# Designing a nanobody against ribosome-binding factor A

Target, bacterial ribosome-binding factor A: MDYNRSDRVGDLLLELVSQLLMKEVSDPRIGAITLTGAEVSKDLRHAKIYFSILEGSEKKTQVASGLKSATGFIRGRVAKDLKLRFVPTIEFIYDETEDRARRIEDLLKQADVKKTT

Starting nanobody, numbered sequentially rather than by an antibody scheme: QVQLVESGGGLVQAGGSLRLSCAASGFTGEFAYSAWYRQAPGKEREWVAAIYKFTGSTKYADSVKGRFTISRDNAKNTVYLQMNSLKPEDTAVYYCYVRSGRSYWGQGTQVTVSA

The predicted pose of the binder on its target:
Amino acid sequence: MDYNRSDRVGDLLLELVSQLLMKEVSDPRIGAITLTGAEVSKDLRHAKIYFSILEGSEKKTQVASGLKSATGFIRGRVAKDLKLRFVPTIEFIYDETEDRARRIEDLLKQADVKKTT
Amino acid sequence: QVQLVESGGGLVQAGGSLRLSCAASGFTGEFAYSAWYRQAPGKEREWVAAIYKFTGSTKYADSVKGRFTISRDNAKNTVYLQMNSLKPEDTAVYYCYVRSGRSYWGQGTQVTVSA
């Protein structure tokens, strides 16, 4: 129960997409990034793939544009390598887990009203 | 179910060292992202250090660079934080955070650095 099929597909996507970005995608906007997670919908039709920028986090918009441009190639390779009946949509999302201020603001907005006990 | 258990916290004098561990139970994969956070009483939780599976890279908050080292043992799914040259301002509850398909938080381990 703890580790369902969408979680397993997420891990497979992380491995494959990380290799593709390292070895086959040459878009100069992307630069030095790493993947930090994937959330796959329960119906396996949608995937959010999270990335972090190893140097120069101020370039996140440029990196996201490069990743968006590479998405078609990546989805084609995912279809081939994983032999999925339906290839999930792929959205690359900047990983904000290192953004402490943003997390605290979200908690203050929500938890102060509902979860201060 | 997956749970993270931090250990290695305690009381130490300034200038001392501690090694924190975060062991995953109920998980059989490798985490793509592992990090340590800390929260002092009355303060906001802050990010301390991270290690990335796919590149092996590490990052540190400016306040701990040169003093703390994050590492992992992939065979044990355990993340470590070596804390050297500890200062009273390092006093906090330290939390392990890991991510792959899902994200998980540990329960925290107290580190207290006395002057």

All structures and binding effects here come from computation, not from measurement.

## 1. A32→E, Y52→N and Y97→R

Do A32→E, Y52→N and Y97→R give the target a stronger partner than the starting nanobody? No, a much weaker one is predicted. In the starting design, the parent for now, A32 in CDR1 rests against target T36. Binder Y52 in CDR2 covers target T34, T36 and L54 and hydrogen-bonds to E98, while binder Y97 in CDR3 has no lasting contact.

The variant cannot be placed reliably on the target. Losing the ring and adding a charge beside T36 could each spoil the fit, but their effects cannot be separated.

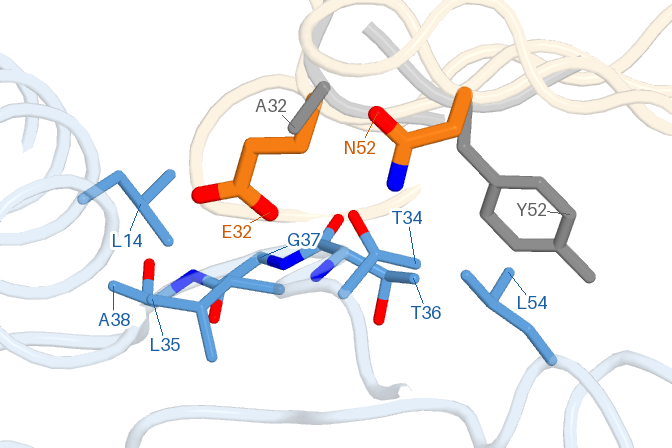
Y52→N and A32→E overlaid on the parent's pose near target T34, T36 and L54, with old side chains gray, new ones orange and target residues blue. Each close-up shows one of several predicted models, with close polar atoms joined by dashes; a bond that most other predictions lack is treated as absent in the text.

## 2. E30→D, S100→G and G101→S

Do E30→D, S100→G and G101→S help or hurt? They help predicted binding, and this design becomes the parent. In CDR3, G101 offers only a backbone hydrogen bond to target D11. Serine keeps it, adds hydrogen bonds to D11 and the backbone of D7, and nestles against D7 and G10 on that helix.

Binder position 100 still pairs its backbone with target A38, and position 30 in CDR1 stays out of steady contact. Binder R99 loses its salt bridge to target E39. The small hydroxyl side chain at 101 is a plausible source of the gain, though it is not tested alone.

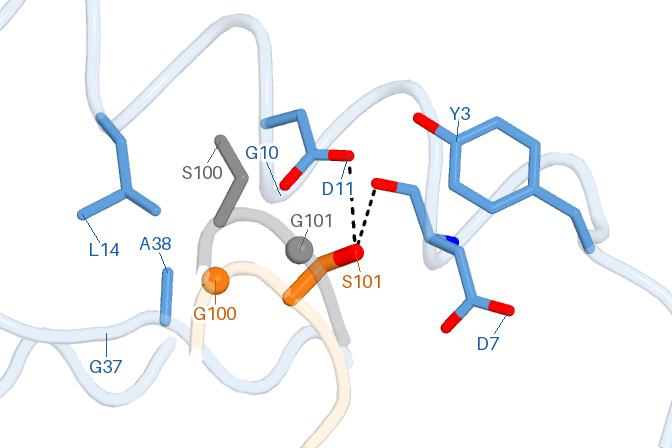
G101→S and S100→G beside target D7, G10, D11 and A38.

## 3. Y52→E and S101→T

With Y52→E and S101→T, would you call the result a stronger or weaker binder? Far weaker, by prediction, and the parent stays. No dependable binding arrangement emerges. Glutamate replaces the binder's ring over target T34, T36 and L54 with a negative charge near target E98. Threonine keeps the hydroxyl at binder position 101, but its extra methyl may crowd target D7 and G10. Either could be responsible.

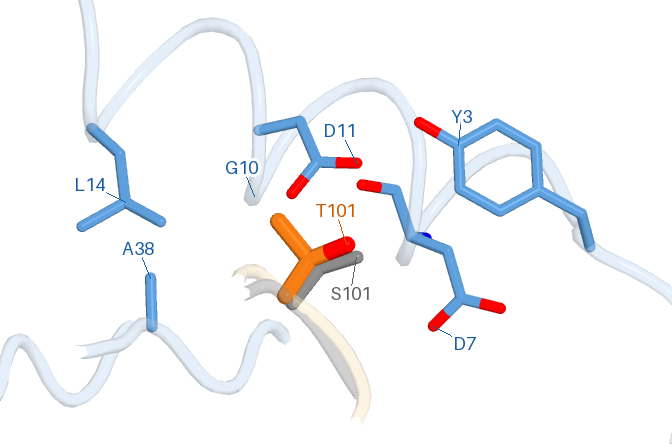
S101→T overlaid on the parent's pose near target D7, G10 and D11.

## 4. S103→K

Would you expect S103→K to help this binder engage the target? Yes, it is predicted to help, and the design becomes the parent. The CDR3 serine has no steady partner, while lysine just grazes target E39. Binder R99 regains its salt bridge to E39 and framework W47 meets target A101, although binder Y52 loses its hydrogen bond to target E98.

A positive charge may suit this acidic spot, but so light a touch explains the gain only in part.

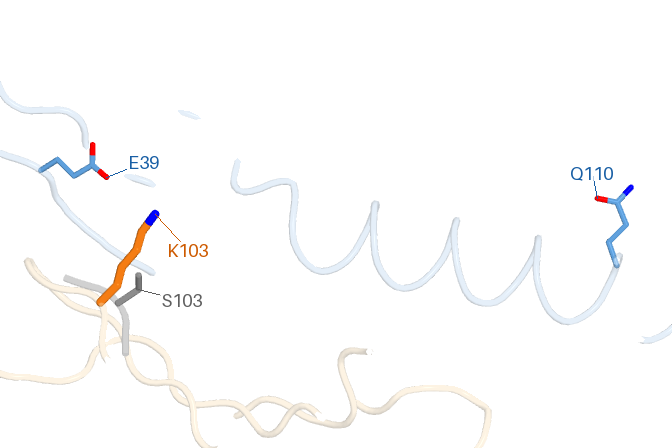
S103→K with target E39 and Q110.

## 5. R99→I and S101→D

Is the variant with R99→I and S101→D worth synthesizing for tighter binding? No, it is predicted to bind far worse, so the parent stands. In the parent, R99 of CDR3 lies along target G37 and Y50 and forms salt bridges with E39 and D95. Isoleucine cannot pair with those acids, and aspartate at binder position 101 would face the like charges of target D7 and D11. Both are plausible reasons why the variant finds no reliable placement.

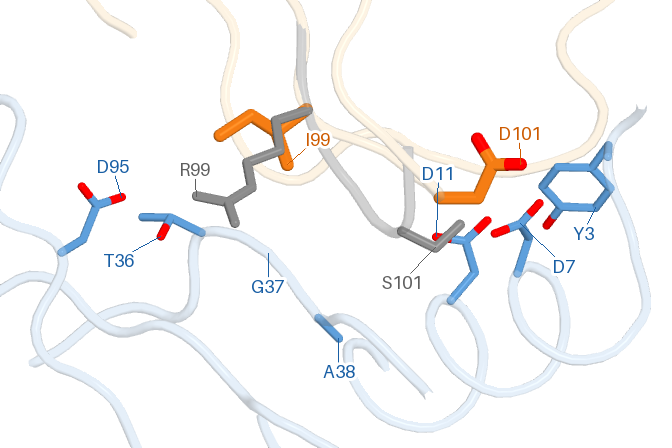
S101→D and R99→I overlaid on the parent's pose near target D7, D11, G37 and D95.

## 6. G29→K

What is the binding verdict on G29→K? Indifferent: no real change is predicted, and the parent is kept. Neither glycine nor lysine at this CDR1 position holds a contact with the target. Even with acidic target D11 in the neighborhood, the added charge seems to find nothing to pair with.

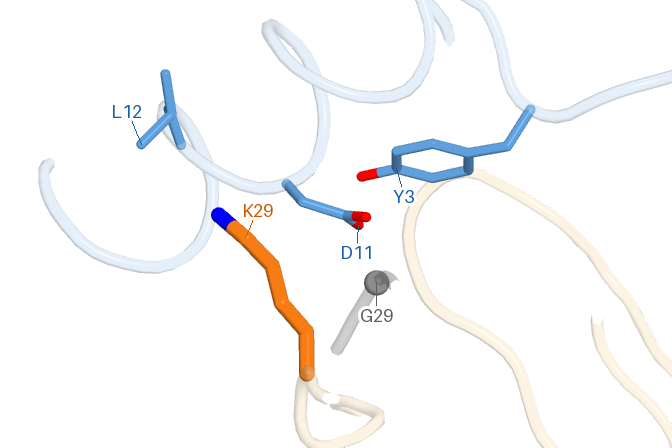
G29→K with target Y3, D11 and L12.

## 7. D30→Y and S57→K

Do D30→Y and S57→K give the target a stronger partner than the parent? No, the prediction is a weaker one, and both are dropped. Binder D30 sits near the like charge of target E15. Tyrosine removes that pairing, lies against target D11, L14 and E15, and hydrogen-bonds to D11 through its backbone. In CDR2, lysine leans on target L54, which S57 only brushes.

However, binder K53 loses its salt bridge to target E15. That may contribute, though the contacts do not fully explain the decline. More contact need not mean a better design.

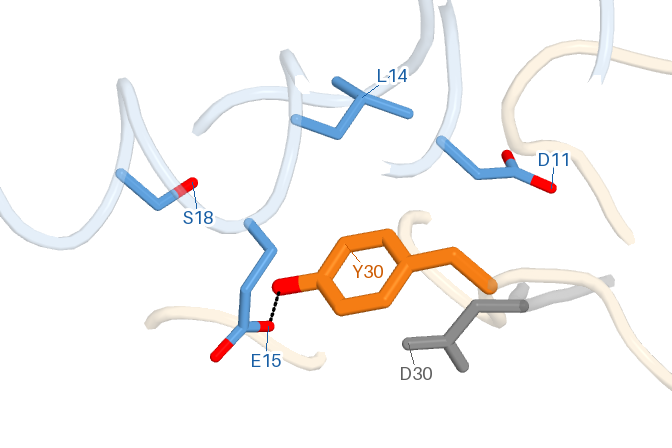
D30→Y beside target D11, L14, E15 and S18.

## 8. K103→H

Does K103→H help or hurt? It hurts predicted binding, so lysine stays. Histidine gives up the faint contact with target E39 and settles against target Q110, while binder W47 moves from target A101 to E98. Histidine is shorter and mostly neutral. Since lysine also outperforms serine here, a long, positive side chain seems to suit the area around E39.

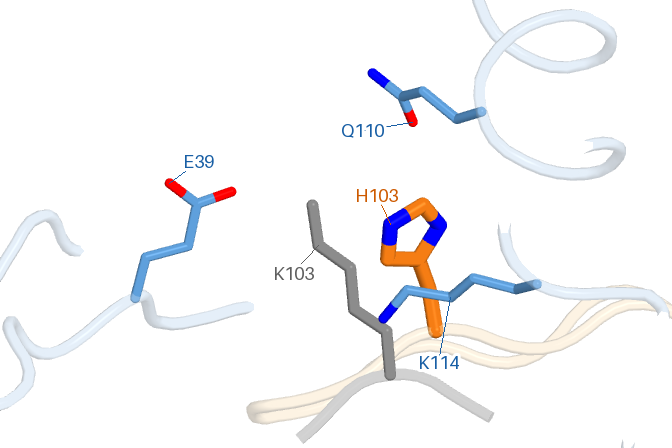
K103→H with target E39, Q110 and K114.

## 9. A32→R, R99→G and K103→G

Would A32→R, R99→G and K103→G make a stronger or weaker binder? A much weaker one is predicted, and the parent is unchanged. The model gives no trustworthy complex. The glycines strip CDR3 of R99's salt bridges to target E39 and D95 and of the nearby lysine charge. Arginine also puts bulk where binder A32 fits against target T36. The blame cannot be divided among them.

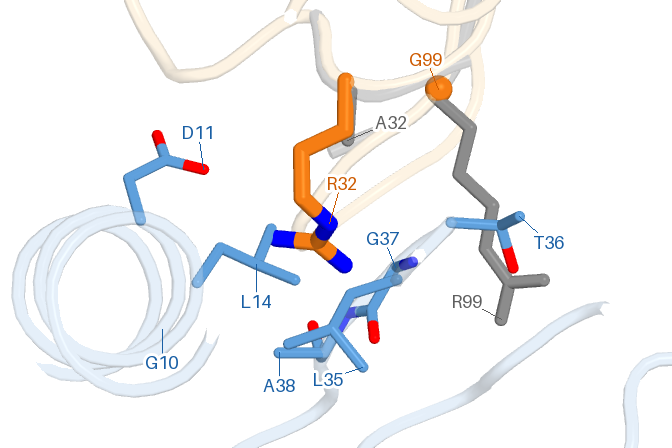
A32→R and R99→G overlaid on the parent's pose near target L14, T36 and G37.

## 10. F54→Y and S57→T

Would you expect F54→Y and S57→T to help the binder engage the target? No, predicted engagement is about the same, and neither is adopted. F54 in CDR2 sits among target L14, E15, S18 and L35, where a helix meets a strand. Tyrosine keeps the helix contacts but loses L35, and threonine at binder position 57 rests more fully on target L54.

The salt bridge from binder K53 to target E15 disappears here too, so its loss does not always bring a decline.

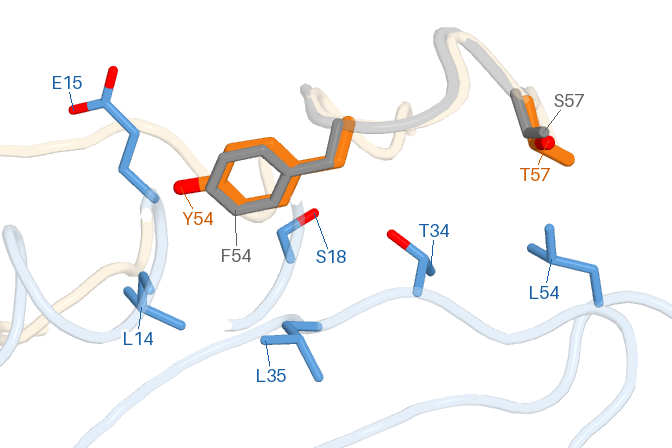
F54→Y and S57→T near target L14, E15, S18, L35 and L54.

## 11. S57→A

Is the S57→A variant worth making for tighter binding? Probably not, as predicted binding looks unchanged, and the parent remains. Alanine sits against target L54, which serine only skims. The hydroxyl appears dispensable, and a little extra nonpolar contact brings no evident benefit.

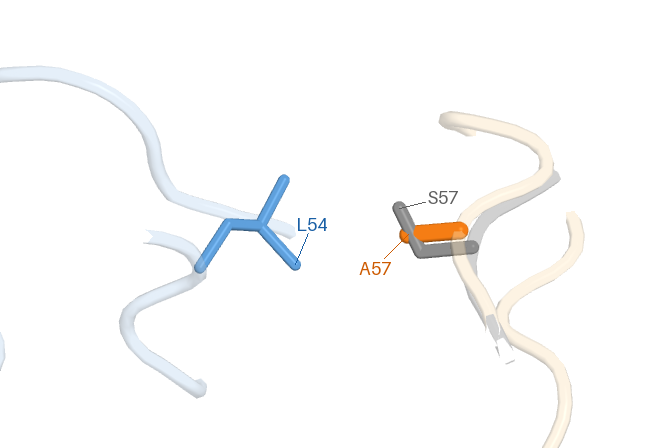
S57→A beside target L54.

## 12. Y52→Q, F54→W and S101→K

What is the verdict on Y52→Q, F54→W and S101→K? Unfavorable: much weaker binding is predicted, and all are discarded. The nanobody shifts on the target. Binder Q52 keeps target T34 and hydrogen-bonds to S18, but gives up the tyrosine's contacts with target T36 and S52. Binder W54 retains target E15 and makes a backbone hydrogen bond to Q19, yet leaves L14, S18 and L35.

Binder K101 trades serine's hydrogen bonds for a salt bridge to target D7. The new polar contacts apparently cannot make up for the original close fit.

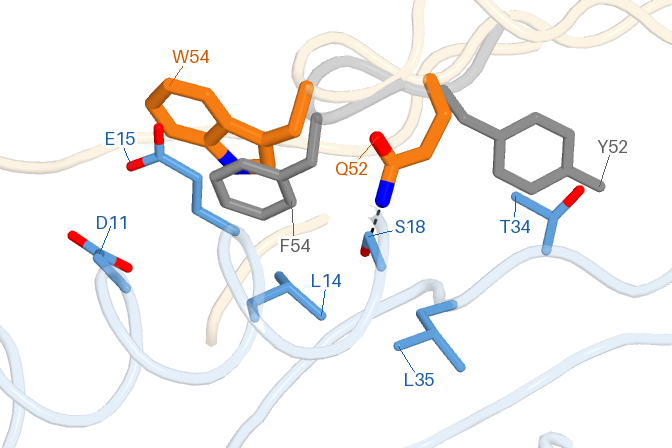
F54→W and Y52→Q near target L14, E15, S18 and T34, with the parent overlaid on the new pose.

## 13. F54→Y and G100→A

Do F54→Y and G100→A offer the target a stronger partner? No, a weaker one is predicted, and the parent holds. Tyrosine keeps the phenylalanine's contacts and adds a hydrogen bond to target E15. Alanine preserves the backbone pairing with target A38.

These contacts do not explain the loss. Because F54→Y is tolerated in design 10, suspicion falls on G100→A, perhaps because glycine's flexibility suits this stretch of CDR3. Neither substitution is tested alone.

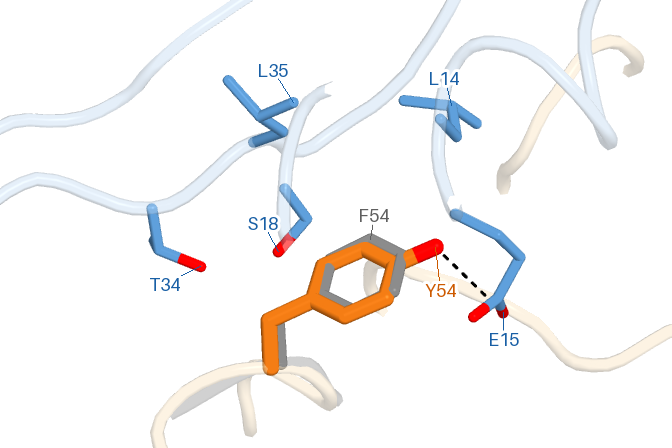
F54→Y among target L14, E15, S18 and L35.

## 14. F54→H and S101→A

Do F54→H and S101→A help or hurt? They hurt predicted binding badly, and neither is kept. The variant has no well-defined position on the target. Histidine brings a smaller, more polar ring to target L14 and L35, and alanine removes the hydroxyl that serves target D7 and D11. The combination probably weakens both the CDR2 and CDR3 footholds.

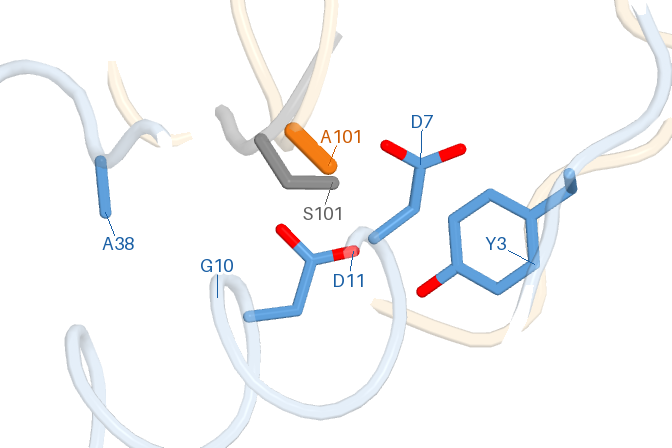
S101→A overlaid on the parent's pose near target D7, G10 and D11.

## 15. G29→Y and K59→R

With G29→Y and K59→R, is the binder stronger or weaker? Stronger, by prediction, and it becomes the parent. Tyrosine reaches target Y3 and D11, where glycine makes no steady contact. In CDR2, arginine does what lysine did: it hydrogen-bonds to the backbone of target L54 and forms a salt bridge with target E98, against which it lies. Binder W47 also gains contact with E98.

Arginine's broad charged group may serve both partners better, but this design cannot tell its contribution from the tyrosine's.

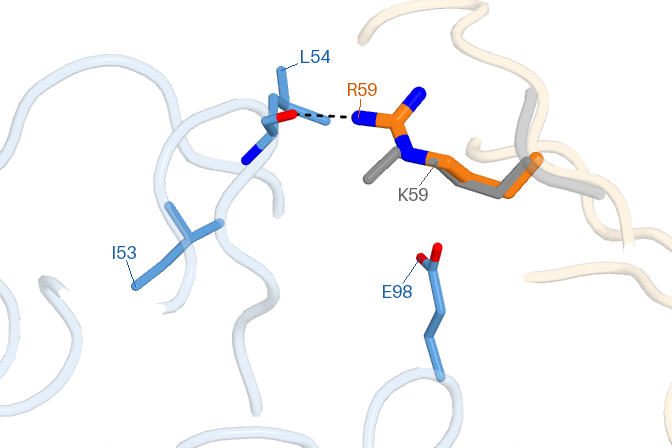
K59→R beside target I53, L54 and E98.

## 16. R59→G and R99→K

Would you expect R59→G and R99→K to aid engagement? No, they are predicted to hinder it severely, so both arginines stay. Glycine abandons target L54 and E98. Lysine keeps the salt bridge to target D95 and picks up T36 and T97, but loses E39, G37 and Y50.

Keeping the charge thus does not reproduce arginine's contacts, although the loss of the side chain at binder position 59 could account for much of the drop.

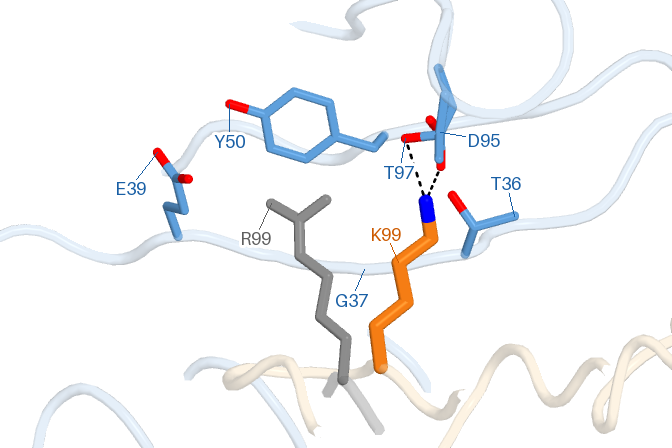
R99→K among target T36, E39, Y50, D95 and T97.

## 17. Y52→K, R99→N and S101→R

Is the variant with Y52→K, R99→N and S101→R worth synthesizing? No, it is expected to bind far worse, and the parent is retained. No credible complex is found. The binder loses its ring over target T34 and T36 and its salt bridges to E39 and D95. Arginine at binder position 101 complements target D7 and D11 in charge, but may be too large for the space serine fills.

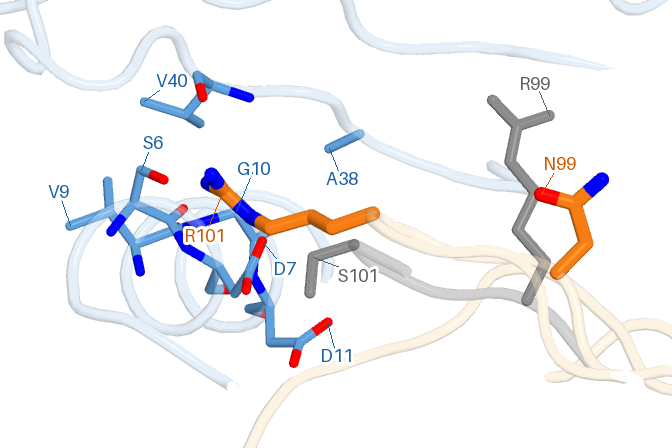
S101→R and R99→N overlaid on the parent's pose near target D7, G10, D11 and A38.

## 18. Y52→N

What is the binding verdict on Y52→N? Unfavorable: predicted binding is much weaker, and tyrosine stays. Asparagine hydrogen-bonds to target T34 and the backbone of L35, but no longer covers target T36, S52 and L54. The nanobody shifts, parting binder A32 from target T36, binder W47 from target A101, and binder K53 from target E15.

This substitution stands alone, so the loss belongs to position 52. The broad ring probably helps seat the whole binder, which fits the poor showing of every design that replaces it.

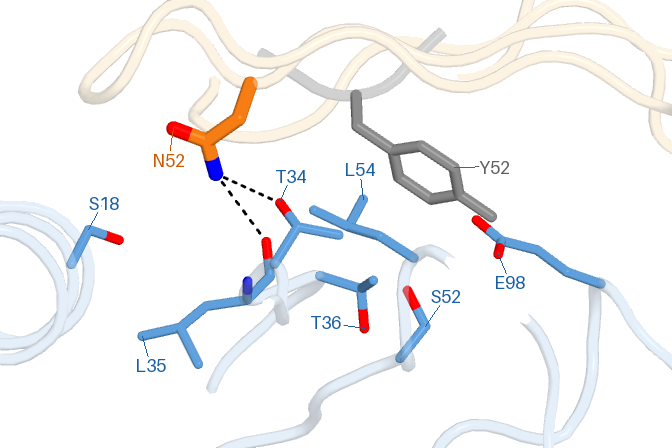
Y52→N near target T34, L35, T36, S52 and L54.

## 19. Y29→S

Does Y29→S give the target a stronger partner than the parent? No, an equivalent one is predicted, and the parent is kept. Serine loses the tyrosine's contacts with target Y3 and D11 at no apparent cost. This suggests that K59→R supplies the gain in design 15.

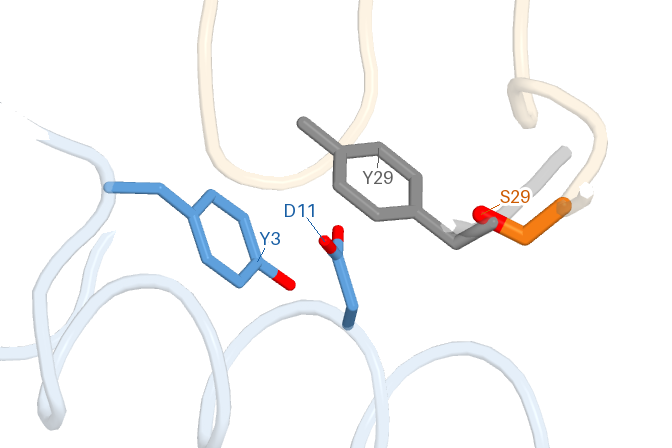
Y29→S with target Y3 and D11.

## What this target wants from a binder

The best design overall is design 15, which carries G29→Y, E30→D, K59→R, S100→G, G101→S and S103→K. Its interface is modelled with confidence, and it is predicted to bind far better than the starting nanobody.

Its sequence: QVQLVESGGGLVQAGGSLRLSCAASGFTYDFAYSAWYRQAPGKEREWVAAIYKFTGSTRYADSVKGRFTISRDNAKNTVYLQMNSLKPEDTAVYYCYVRGSRKYWGQGTQVTVSA

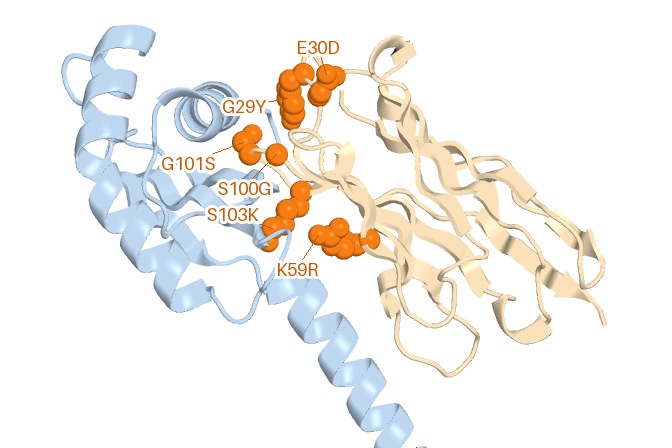
The whole final complex, with the target pale blue, the binder pale orange and side chains that differ from the start as orange spheres.

The predictions favor aromatic rings in CDR2. The clearest case is binder Y52, spread over target T34, T36, S52 and L54. Binder position 54 suits phenylalanine, or perhaps tyrosine, against target L14, E15, S18 and L35.

They also favor positive side chains facing the target's acids: binder R99 between E39 and D95, binder K103 near E39, and binder R59 at E98. Binder K53 pairs with target E15 and binder R102 with target D7, while framework D62 pairs with target R102 and K109, though these positions are never varied.

Small residues appear best where the chains come close, with binder A32 at target T36, G100 along target A38, and S101 hydrogen-bonding to target D7 and D11. That evidence comes from combined substitutions and is less certain. Binder positions 29 and 57 look tolerant.

The predictions argue against replacing the ring at binder position 52 with a polar side chain, giving up R99 or S101, or putting a large, charged residue at position 32. Extra contacts at the edge of the interface do not reliably improve predicted binding.